Computational notebook: minibinder designs against a nucleotidyltransferase domain protein from Clostridia

Target, nucleotidyltransferase domain protein: MDSRNVIRNIAEKYNLQSVGIFGSRSRGDNREDSDYDIFVIGSLSLDEELKLESELENLLNDNVDVVKINENTDKLLLKNIVNDAEVIYSKNNAFENLYKFIERFFIENSDFIHRRETDLID
Starting binder, a 64-residue minibinder: SSFEEQMIILIYYLMMLIYYYRAYKARVADDDGDDDEEIIELLRRKVMMYIRKIKRLLREIRRQ

The two are predicted to dock like this:
């Protein structure tokens, strides 16, 4: 059974803009944990989010954590997710735009840290 | 003793989950205020956090 097809079909049922896997499953490091870490981009209520997670657990016969992401997601978490991501689909560049956003965010913070060090030397 | 500690932690997580889920449902039902979107999103994140804590703890228990 192709887990990516299961995830795609469920994500399309909920009209998600993007879905993918990350974490140990994306890196091929899914030994004892066996968890699916799945990111979603799109509009979901809490009840829909919980139902989506439960449906995926039933269909994959495994533990699933669904993480809804956007520009307001914790920035370290978002960076880790997009850097590990195996994207199943992305509509209207939803994933790509979020990836560009977080790349720009950390470039700007790197510049801030560098400028602060220079100020302290003065 | 380890099992007893895990049960105590599990009960705590369940109490927190119930508290935040009830708060979430109450705020969604009364969503006529301008500031409700921010608090509703906070409550949603809290519910999801405790659900994940419970799931991880149950997996640890099963691996015993």
């Amino acid at each position: 059974m192709d887990s990516r097809n299961v995830i795609r079909n469920i994500a399309e049922k909920y009209n998600l803009q993007s879905v993918g896997i990350f974490g140990s499953r994306s890196r091929g490091d899914n030994r004892e944990d066996s968890d699916y870490d799945i990111f979603v981009i799109g509009s979901l209520s809490l009840d829909e989010e919980l139902k989506l997670e439960s449906e995926l657990e039933n269909l994959l016969n495994d533990n699933v954590d669904v993480v809804k992401i956007n520009e307001n997601t914790d920035k370290l978490l978002l960076k880790n997710i997009v850097n590990d991501a195996e994207v199943i689909y992305s509509k209207n560049n939803a994933f790509e735009n979020l990836y560009k956003f977080i790349e720009r965010f950390f470039i700007e913070n790197s510049d801030f840290i560098h400028r602060r060090e220079t100020d302290l030397i003065d | 003793s380890s099992f007893e500690e895990q049960m105590i932690i599990l009960i705590y997580y369940l109490m927190m989950l119930i508290y935040y889920y009830r708060a979430y449902k109450a705020r969604v039902a009364d969503d006529d205020g301008d500031d409700d979107e921010e608090i509703i999103e906070l409550l949603r994140r809290k519910v999801m956090m405790y659900i994940r804590k419970i799931k991880r703890l149950l997996r640890e228990i099963r691996r015993q």

Every structure and every outcome below was computed with structure prediction rather than measured, and no experiment has confirmed any of them.

1. With arginine 56 to glutamine made in the binder's second helix, binding was predicted to stay put. Arg56 had formed a salt bridge with the target's Asp65. Gln56 made no steady contact with the target. Glutamine is polar but uncharged, so it could not replace that charge pairing; the level result suggests that the starting interface did not depend heavily on it. The starting binder remained the parent sequence.

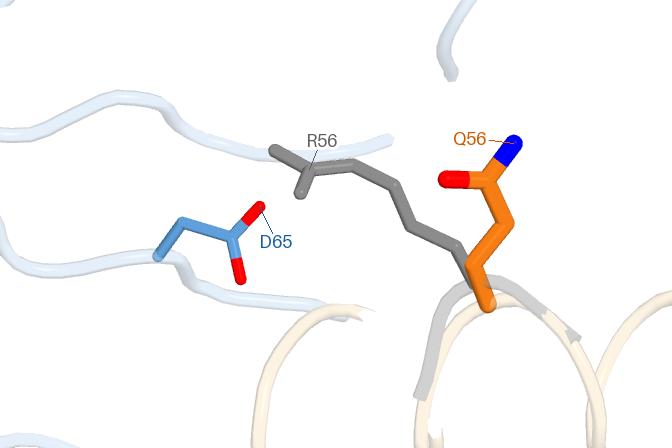
Arginine 56 to glutamine near target Asp65, with the old side chain in gray, the new one in orange and the target's residue in blue. Each close-up shows one of several predicted models, with close polar atoms joined by dashes; the text goes by what most predictions agree on, which may be fewer bonds.

2. Assessed lysine 55 to arginine, in the second helix; the binder was predicted to outperform the parent sequence. Lys55 had paired with target Glu53 and Glu57 and hydrogen-bonded to the backbone of Val64. Arg55 kept both salt bridges but lost the backbone bond. Nearby, Arg44 gained a hydrogen bond to the backbone of target Ser45, while Arg59 lost its packing on Asn63. Arginine's broader charged group probably suited the two glutamates. Arg55 was carried forward.

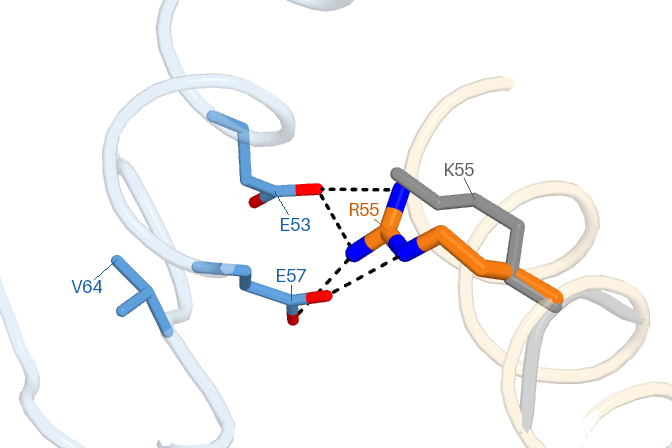
Lysine 55 to arginine beside target Glu53, Glu57 and Val64, with the old binder laid onto the new pose.

3. Leucine 17 to phenylalanine, in the first helix, on the target: probable improvement, and a large one. Leu17 had made no steady contact, and Phe17 only grazed target Leu50. The clearer changes lay elsewhere: Tyr21 gained a hydrogen bond with target Asp47, Lys25 gained a salt bridge with the same residue, and Val47 packed against Leu50. The larger aromatic ring may have favored this arrangement, though its own slight contact does not explain so large a gain. Phe17 joined Arg55 in the parent sequence.

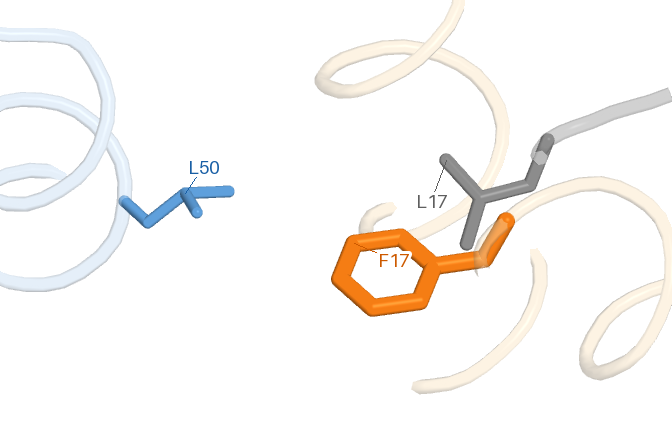
Leucine 17 to phenylalanine near target Leu50.

4. Entry for isoleucine 51 to threonine, in the second helix; relative to the parent sequence, predicted binding persisted unchanged. Ile51 had packed on target Leu50, whereas Thr51 made no steady contact. Threonine is smaller and more polar, which would ordinarily weaken a greasy contact, but the binder also adopted a different pose. The contacts therefore do not explain the tie. The parent sequence kept Ile51.

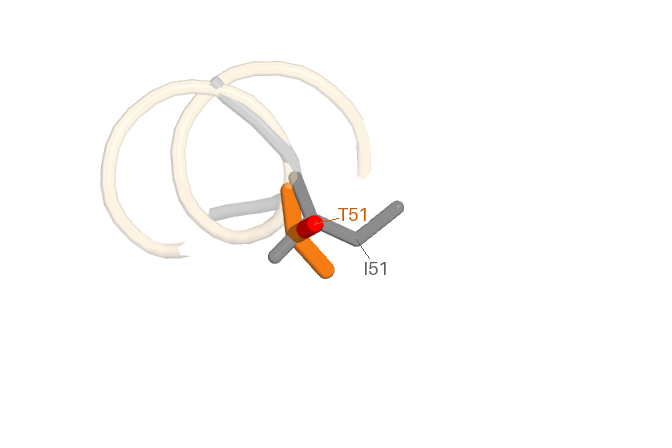
Isoleucine 51 to threonine, with the old binder laid onto the new pose and no target residue close enough to be drawn.

5. In terms of predicted binding, the joint replacement of isoleucine 51 to glycine, arginine 52 to lysine, lysine 53 to threonine and arginine 55 to methionine, all in the second helix, was a large step backward from the parent sequence. Gly51 lost the packing on target Leu50. Lys52 kept Asp65 but gave up Glu53 and the hydrogen bond to the backbone of Val66. Met55 packed on Ser54 instead of pairing with Glu53 and Glu57. Residue 53 had no steady contact before or after. Lost charge pairing probably contributed, but the four effects could not be separated. None was retained.

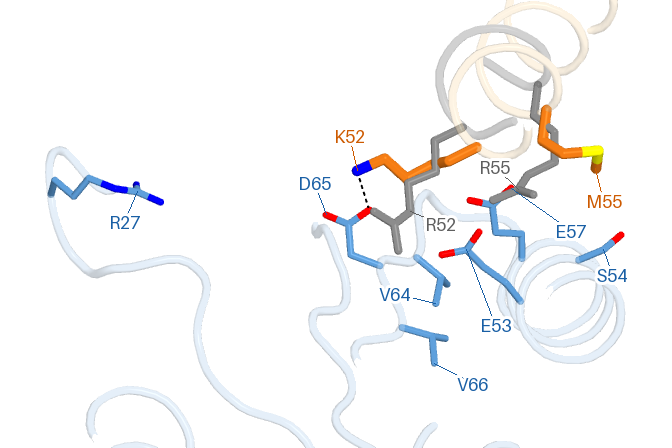
Arginine 52 to lysine and arginine 55 to methionine near target Glu53, Glu57, Asp65 and Val66.

6. With tyrosine 24 to tryptophan engineered into the first helix, the target was predicted to find the binder a much looser partner. Trp24 still packed on target Leu46, as Tyr24 had. The losses came from its neighbors: Tyr21 no longer hydrogen-bonded to Asp47, Lys25 no longer paired with it, and Val47 left Leu50. The bulk of tryptophan may have disturbed this arrangement. Tyr24 stayed in the parent sequence.

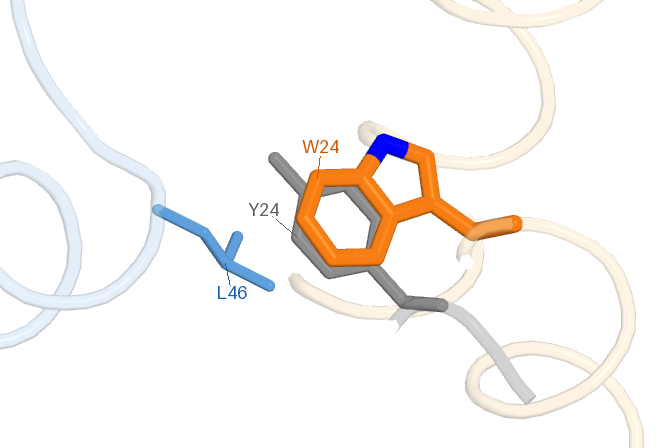
Tyrosine 24 to tryptophan near target Leu46.

7. When arginine 52 to leucine was made in the second helix, binding was predicted to go down sharply. Arg52 had packed on and paired with target Glu53 and Asp65, and had hydrogen-bonded to the backbone of Val66. Leu52 kept only packing on Asp65. The binder's Arg56 also lost its salt bridges with Glu57 and Asp65 and its hydrogen bond to the backbone of Val64, while Arg44 gained packing on Lys68. An uncharged leucine cannot pair with acids, a likely reason for the decline. Arg52 was kept.

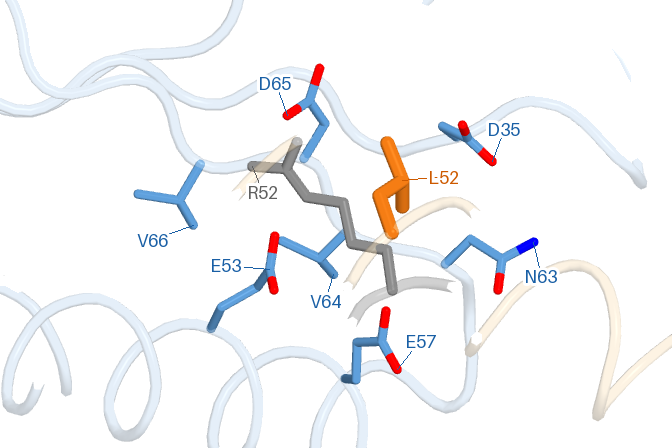
Arginine 52 to leucine near target Glu53, Val64, Asp65 and Val66.

8. Assessed arginine 27 to tyrosine in the first helix together with leucine 43 to aspartate, arginine 45 to leucine and valine 47 to threonine in the second; the binder was predicted to underperform the parent sequence by a wide margin. Tyr27 packed on target Phe105, where Arg27 had made no steady contact. Val47 had packed on Leu46 and Leu50, but Thr47 touched neither steadily. Arg45's faint contact with Val67 disappeared, and residue 43 had no steady contact in either version. The pose shifted as well, so no single replacement could be blamed. The parent sequence was unchanged.

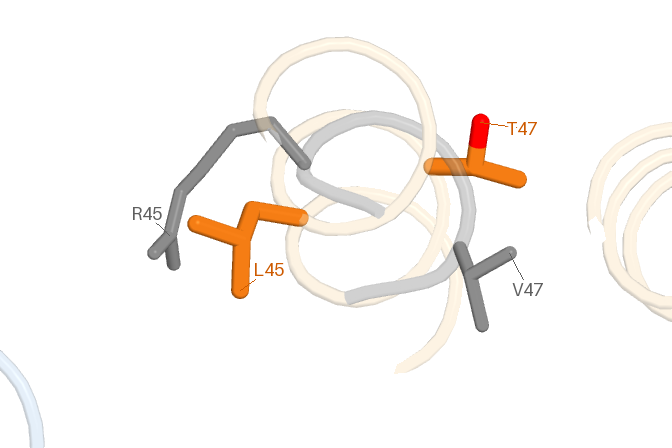
Valine 47 to threonine and arginine 45 to leucine, with the old binder laid onto the new pose and no target residue close enough to be drawn.

9. Lysine 25 to alanine in the first helix, with arginine 44 to methionine, arginine 55 to lysine and arginine 56 to glutamine in the second, on the target: probable impairment, and a large one. Ala25 lost the salt bridge with target Asp47, Met44 the one with Glu49, and Gln56 those with Glu57 and Asp65. Lys55 still paired with Glu53 but not Glu57, and packed on Leu50. Three positive charges were gone from a binder facing acidic residues, which probably hurt, although the changed pose and the joint edits prevent assigning shares. None was retained.

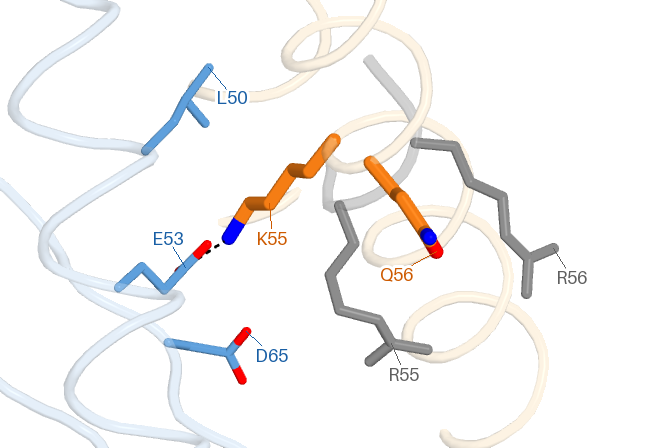
Arginine 56 to glutamine and arginine 55 to lysine near target Leu50, Glu53 and Asp65, with the old binder laid onto the new pose.

10. Entry for tyrosine 24 to phenylalanine and lysine 25 to arginine in the first helix, plus arginine 45 to leucine and valine 47 to threonine in the second; relative to the parent sequence, predicted binding persisted unchanged. Tyr24 had packed on target Leu46, Lys25 had paired with Asp47, and Val47 had packed on Leu46 and Leu50. In the new pose, none of the four replacements made a steady contact. These losses do not explain the tie. The parent sequence was left as it was.

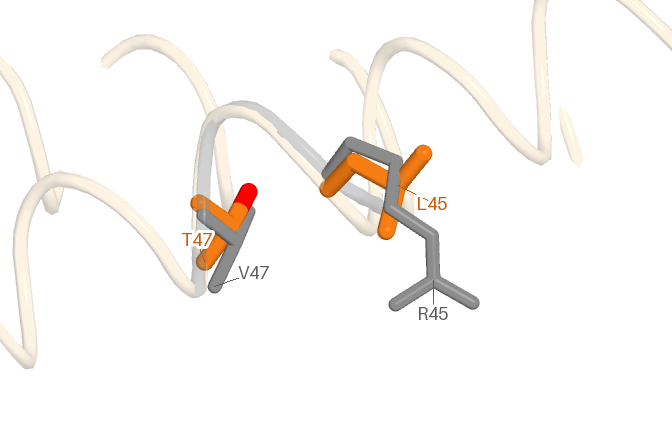
Valine 47 to threonine and arginine 45 to leucine, with the old binder laid onto the new pose and no target residue close enough to be drawn.

11. In terms of predicted binding, the joint replacement of arginine 45 to aspartate, arginine 52 to lysine, arginine 56 to asparagine and arginine 59 to serine, in the second helix, was a large step backward from the parent sequence. Arg52 had engaged target Glu53 and Asp65, Arg56 had paired with Glu57 and Asp65, and Arg59 had paired with Glu57 and hydrogen-bonded to Asn63. The variant's placement was too uncertain for new contacts to be read. Removing positive charge and adding an acid probably suited this acidic surface poorly, but individual effects remained unknown. All four arginines stayed.

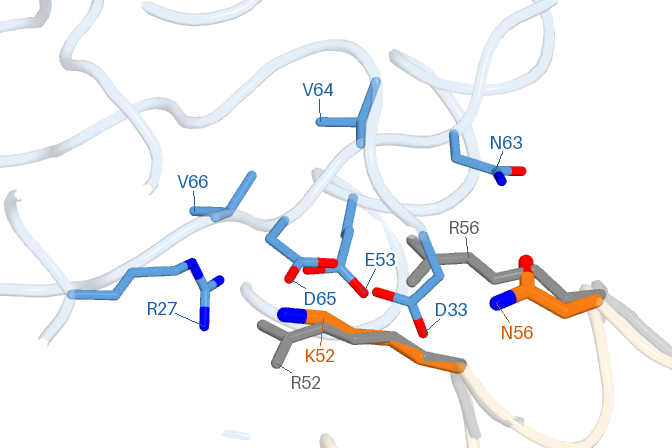
Arginine 52 to lysine and arginine 56 to asparagine near target Glu53, Asn63 and Asp65, with the variant laid onto the earlier design's pose.

12. With arginine 52 to lysine engineered alone into the second helix, the target was predicted to find the binder a looser partner. Lys52 kept the packing and salt bridges with target Glu53 and Asp65, but not the hydrogen bond to the backbone of Val66. Arg56 also lost its salt bridge with Glu57 and its contacts with Asn63 and the Val64 backbone, while Arg55 gained contacts with Leu50 and Ser54. Lysine preserved the charge but probably not arginine's fuller hydrogen bonding. Arg52 was kept.

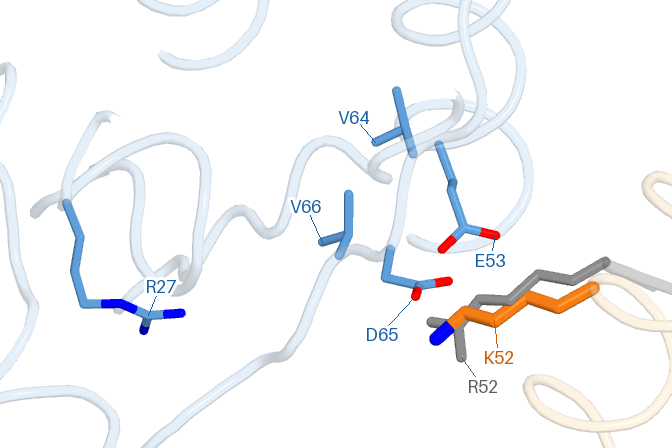
Arginine 52 to lysine near target Glu53, Val64, Asp65 and Val66.

13. When isoleucine 51 to valine was made in the second helix, binding was predicted to go down. Both side chains packed on target Leu50. Valine is slightly smaller, but the listed contact was unchanged and the contacts do not account for the decline. Ile51 stayed in the parent sequence.

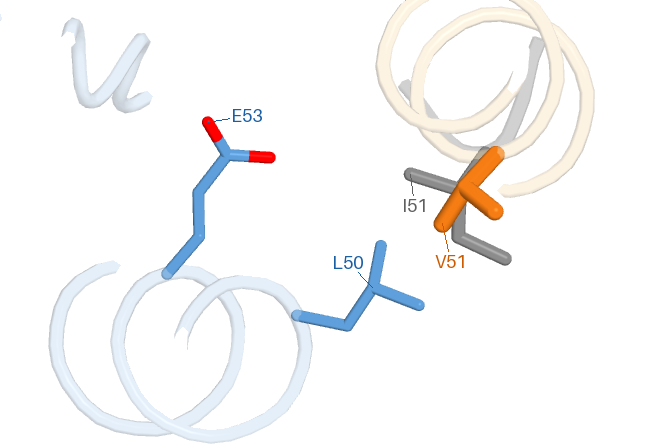
Isoleucine 51 to valine near target Leu50 and Glu53.

14. Assessed phenylalanine 17 to histidine, tyrosine 21 to phenylalanine and tyrosine 24 to phenylalanine in the first helix, with isoleucine 51 to alanine in the second; the binder was predicted to perform like the parent sequence. Tyr21 had packed on target Leu46 and Leu50 and hydrogen-bonded to Asp47, Tyr24 had packed on Leu46, and Ile51 on Leu50. Phe17 had only brushed Leu50. All these contacts vanished in a different pose, so they do not explain the level result. No replacement was carried forward.

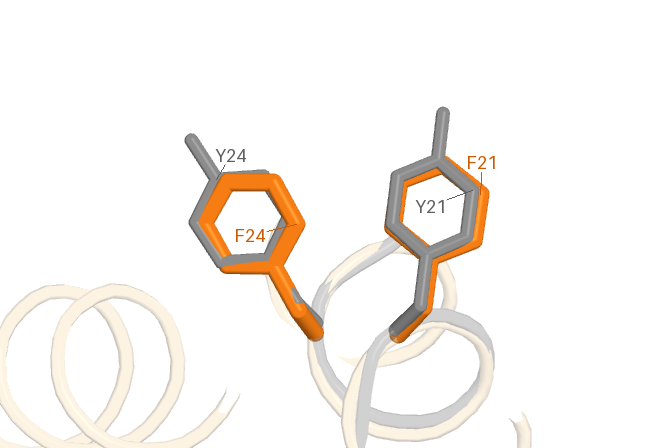
Tyrosines 21 and 24 to phenylalanine, with the old binder laid onto the new pose and no target residue close enough to be drawn.

15. Glutamine 6 to leucine and tyrosine 24 to phenylalanine in the first helix, with valine 47 to threonine and arginine 59 to lysine in the second, on the target: probable wash. Residue 6 made no steady contact before or after. The parent's contacts from Tyr24 to target Leu46, from Val47 to Leu46 and Leu50, and from Arg59 to Glu57 and Asn63 were all lost as the pose changed. The tie remained unexplained by contacts, and the parent sequence stood.

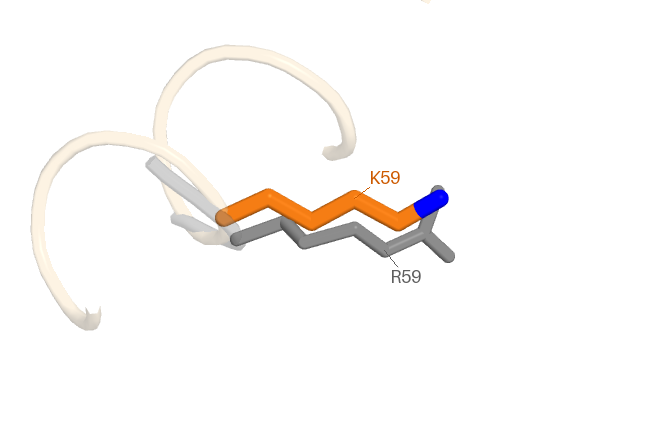
Arginine 59 to lysine, with the old binder laid onto the new pose and no target residue close enough to be drawn.

16. Entry for glutamate 37 to lysine, arginine 45 to alanine, arginine 52 to tryptophan and arginine 59 to methionine, all in the second helix; relative to the parent sequence, predicted binding deteriorated. Trp52 lost the salt bridges with target Glu53 and Asp65 and the hydrogen bond to the backbone of Val66. Met59 lost Glu57 and Asn63, and Ala45 lost a faint touch on Val67. Residue 37 had no steady contact in either version. Uncharged side chains at 52 and 59 could not pair with the acids, a plausible factor, though the pose also changed. None was kept.

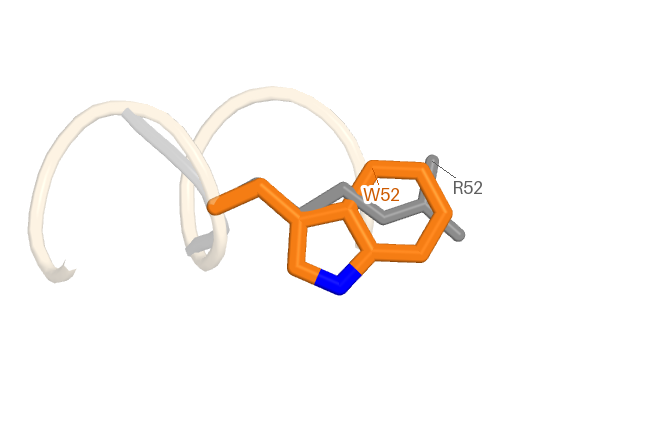
Arginine 52 to tryptophan, with the old binder laid onto the new pose and no target residue close enough to be drawn.

17. In terms of predicted binding, the joint replacement of tyrosine 24 to phenylalanine in the first helix and valine 47 to threonine, isoleucine 51 to alanine and arginine 59 to lysine in the second was an improvement over the parent sequence. Phe24 kept its packing on target Leu46. Thr47 kept Leu46 but lost Leu50, and Ala51 only skimmed Leu50. Lys59 preserved the salt bridge with Glu57 and the hydrogen bond with Asn63, consistent with its retained positive charge. The contacts did not show a source for the gain, nor which replacement mattered. All four were carried forward.

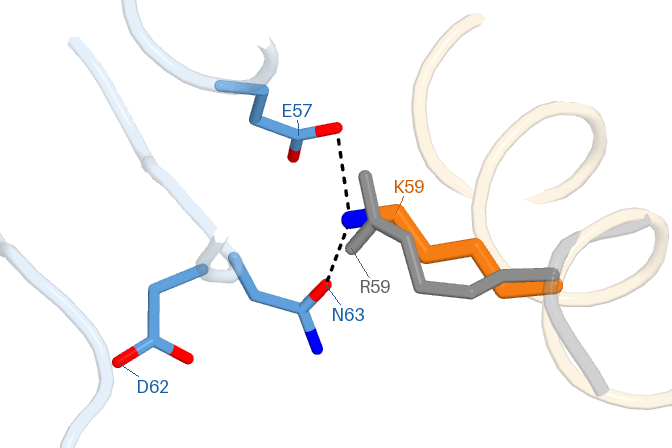
Arginine 59 to lysine near target Glu57, Asp62 and Asn63.

18. With methionine 48 to leucine engineered into the second helix, the target was predicted to find the binder an unchanged partner. Met48 had packed on target Leu46, Glu49, Leu50 and Glu53; Leu48 kept all but Glu53. Both side chains are hydrophobic and of similar size, which probably explains the tie. Met48 stayed in the parent sequence.

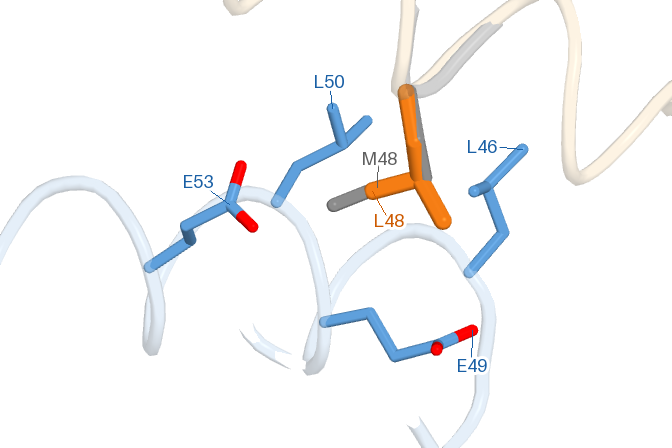
Methionine 48 to leucine near target Leu46, Glu49, Leu50 and Glu53.

19. When tyrosine 21 to histidine and phenylalanine 24 to alanine were made in the first helix, with alanine 51 to methionine and lysine 59 to leucine in the second, binding was predicted to go down. Tyr21's packing on target Leu46, Asp47 and Leu50 and its hydrogen bond with Asp47 were lost. So were Phe24's packing on Leu46 and Lys59's contacts with Glu57 and Asn63. Lost aromatic packing and charge may have contributed, but the pose changed and the replacements were not separated. The parent sequence stood.

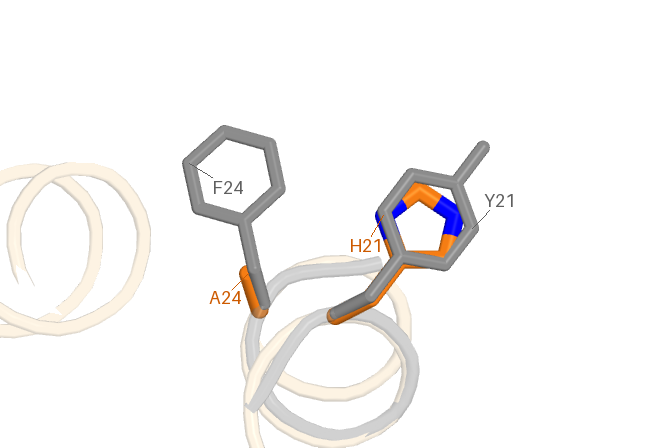
Tyrosine 21 to histidine and phenylalanine 24 to alanine, with the old binder laid onto the new pose and no target residue close enough to be drawn.

The best design overall was the seventeenth, predicted to bind far better than the starting binder. It carried Phe17, Phe24, Thr47, Ala51, Arg55 and Lys59.

Final binder: SSFEEQMIILIYYLMMFIYYYRAFKARVADDDGDDDEEIIELLRRKTMMYARKIRRLLKEIRRQ

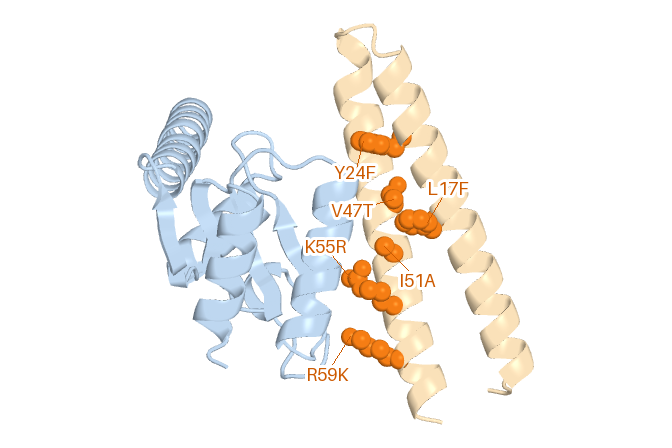
The whole final complex, with the target in pale blue, the binder in pale orange and the side chains that differ from the start as orange spheres.

The predictions favor a binder that answers two features of this target: a row of acids and a small greasy patch. Against Glu53, Glu57 and Asp65, the second helix wants positive charge. Position 52 gave the clearest lesson: arginine was favored over lysine, and leucine fared far worse. At 55, arginine was favored over lysine. Arg56 joins the same network in the final model, but glutamine there cost nothing in the starting binder, so its importance is less certain. Lysine was acceptable at 59 within the winning combination. Lys25 and Arg44 pair with Asp47 and Glu49, but neither was tested alone.

Around Leu46 and Leu50, the predictions favor phenylalanine over leucine at 17 and a hydrophobic side chain at 48, where methionine and leucine were equivalent. Position 24 suits tyrosine or phenylalanine, while tryptophan was strongly disfavored. Tyr21 both packs and hydrogen-bonds in the final model, though its separate value is untested. Position 51 follows no simple size rule: threonine tied with isoleucine, valine was worse, and alanine appeared in the best combination. Threonine at 47 likewise has support only as part of that group.

The main things to avoid are uncharged side chains at 52 and excess bulk at 24. Stripping several positive charges at once also fared badly, though those tests cannot assign blame to one residue. Where a joint replacement shifted the pose, lost contacts alone were a poor guide to the predicted outcome.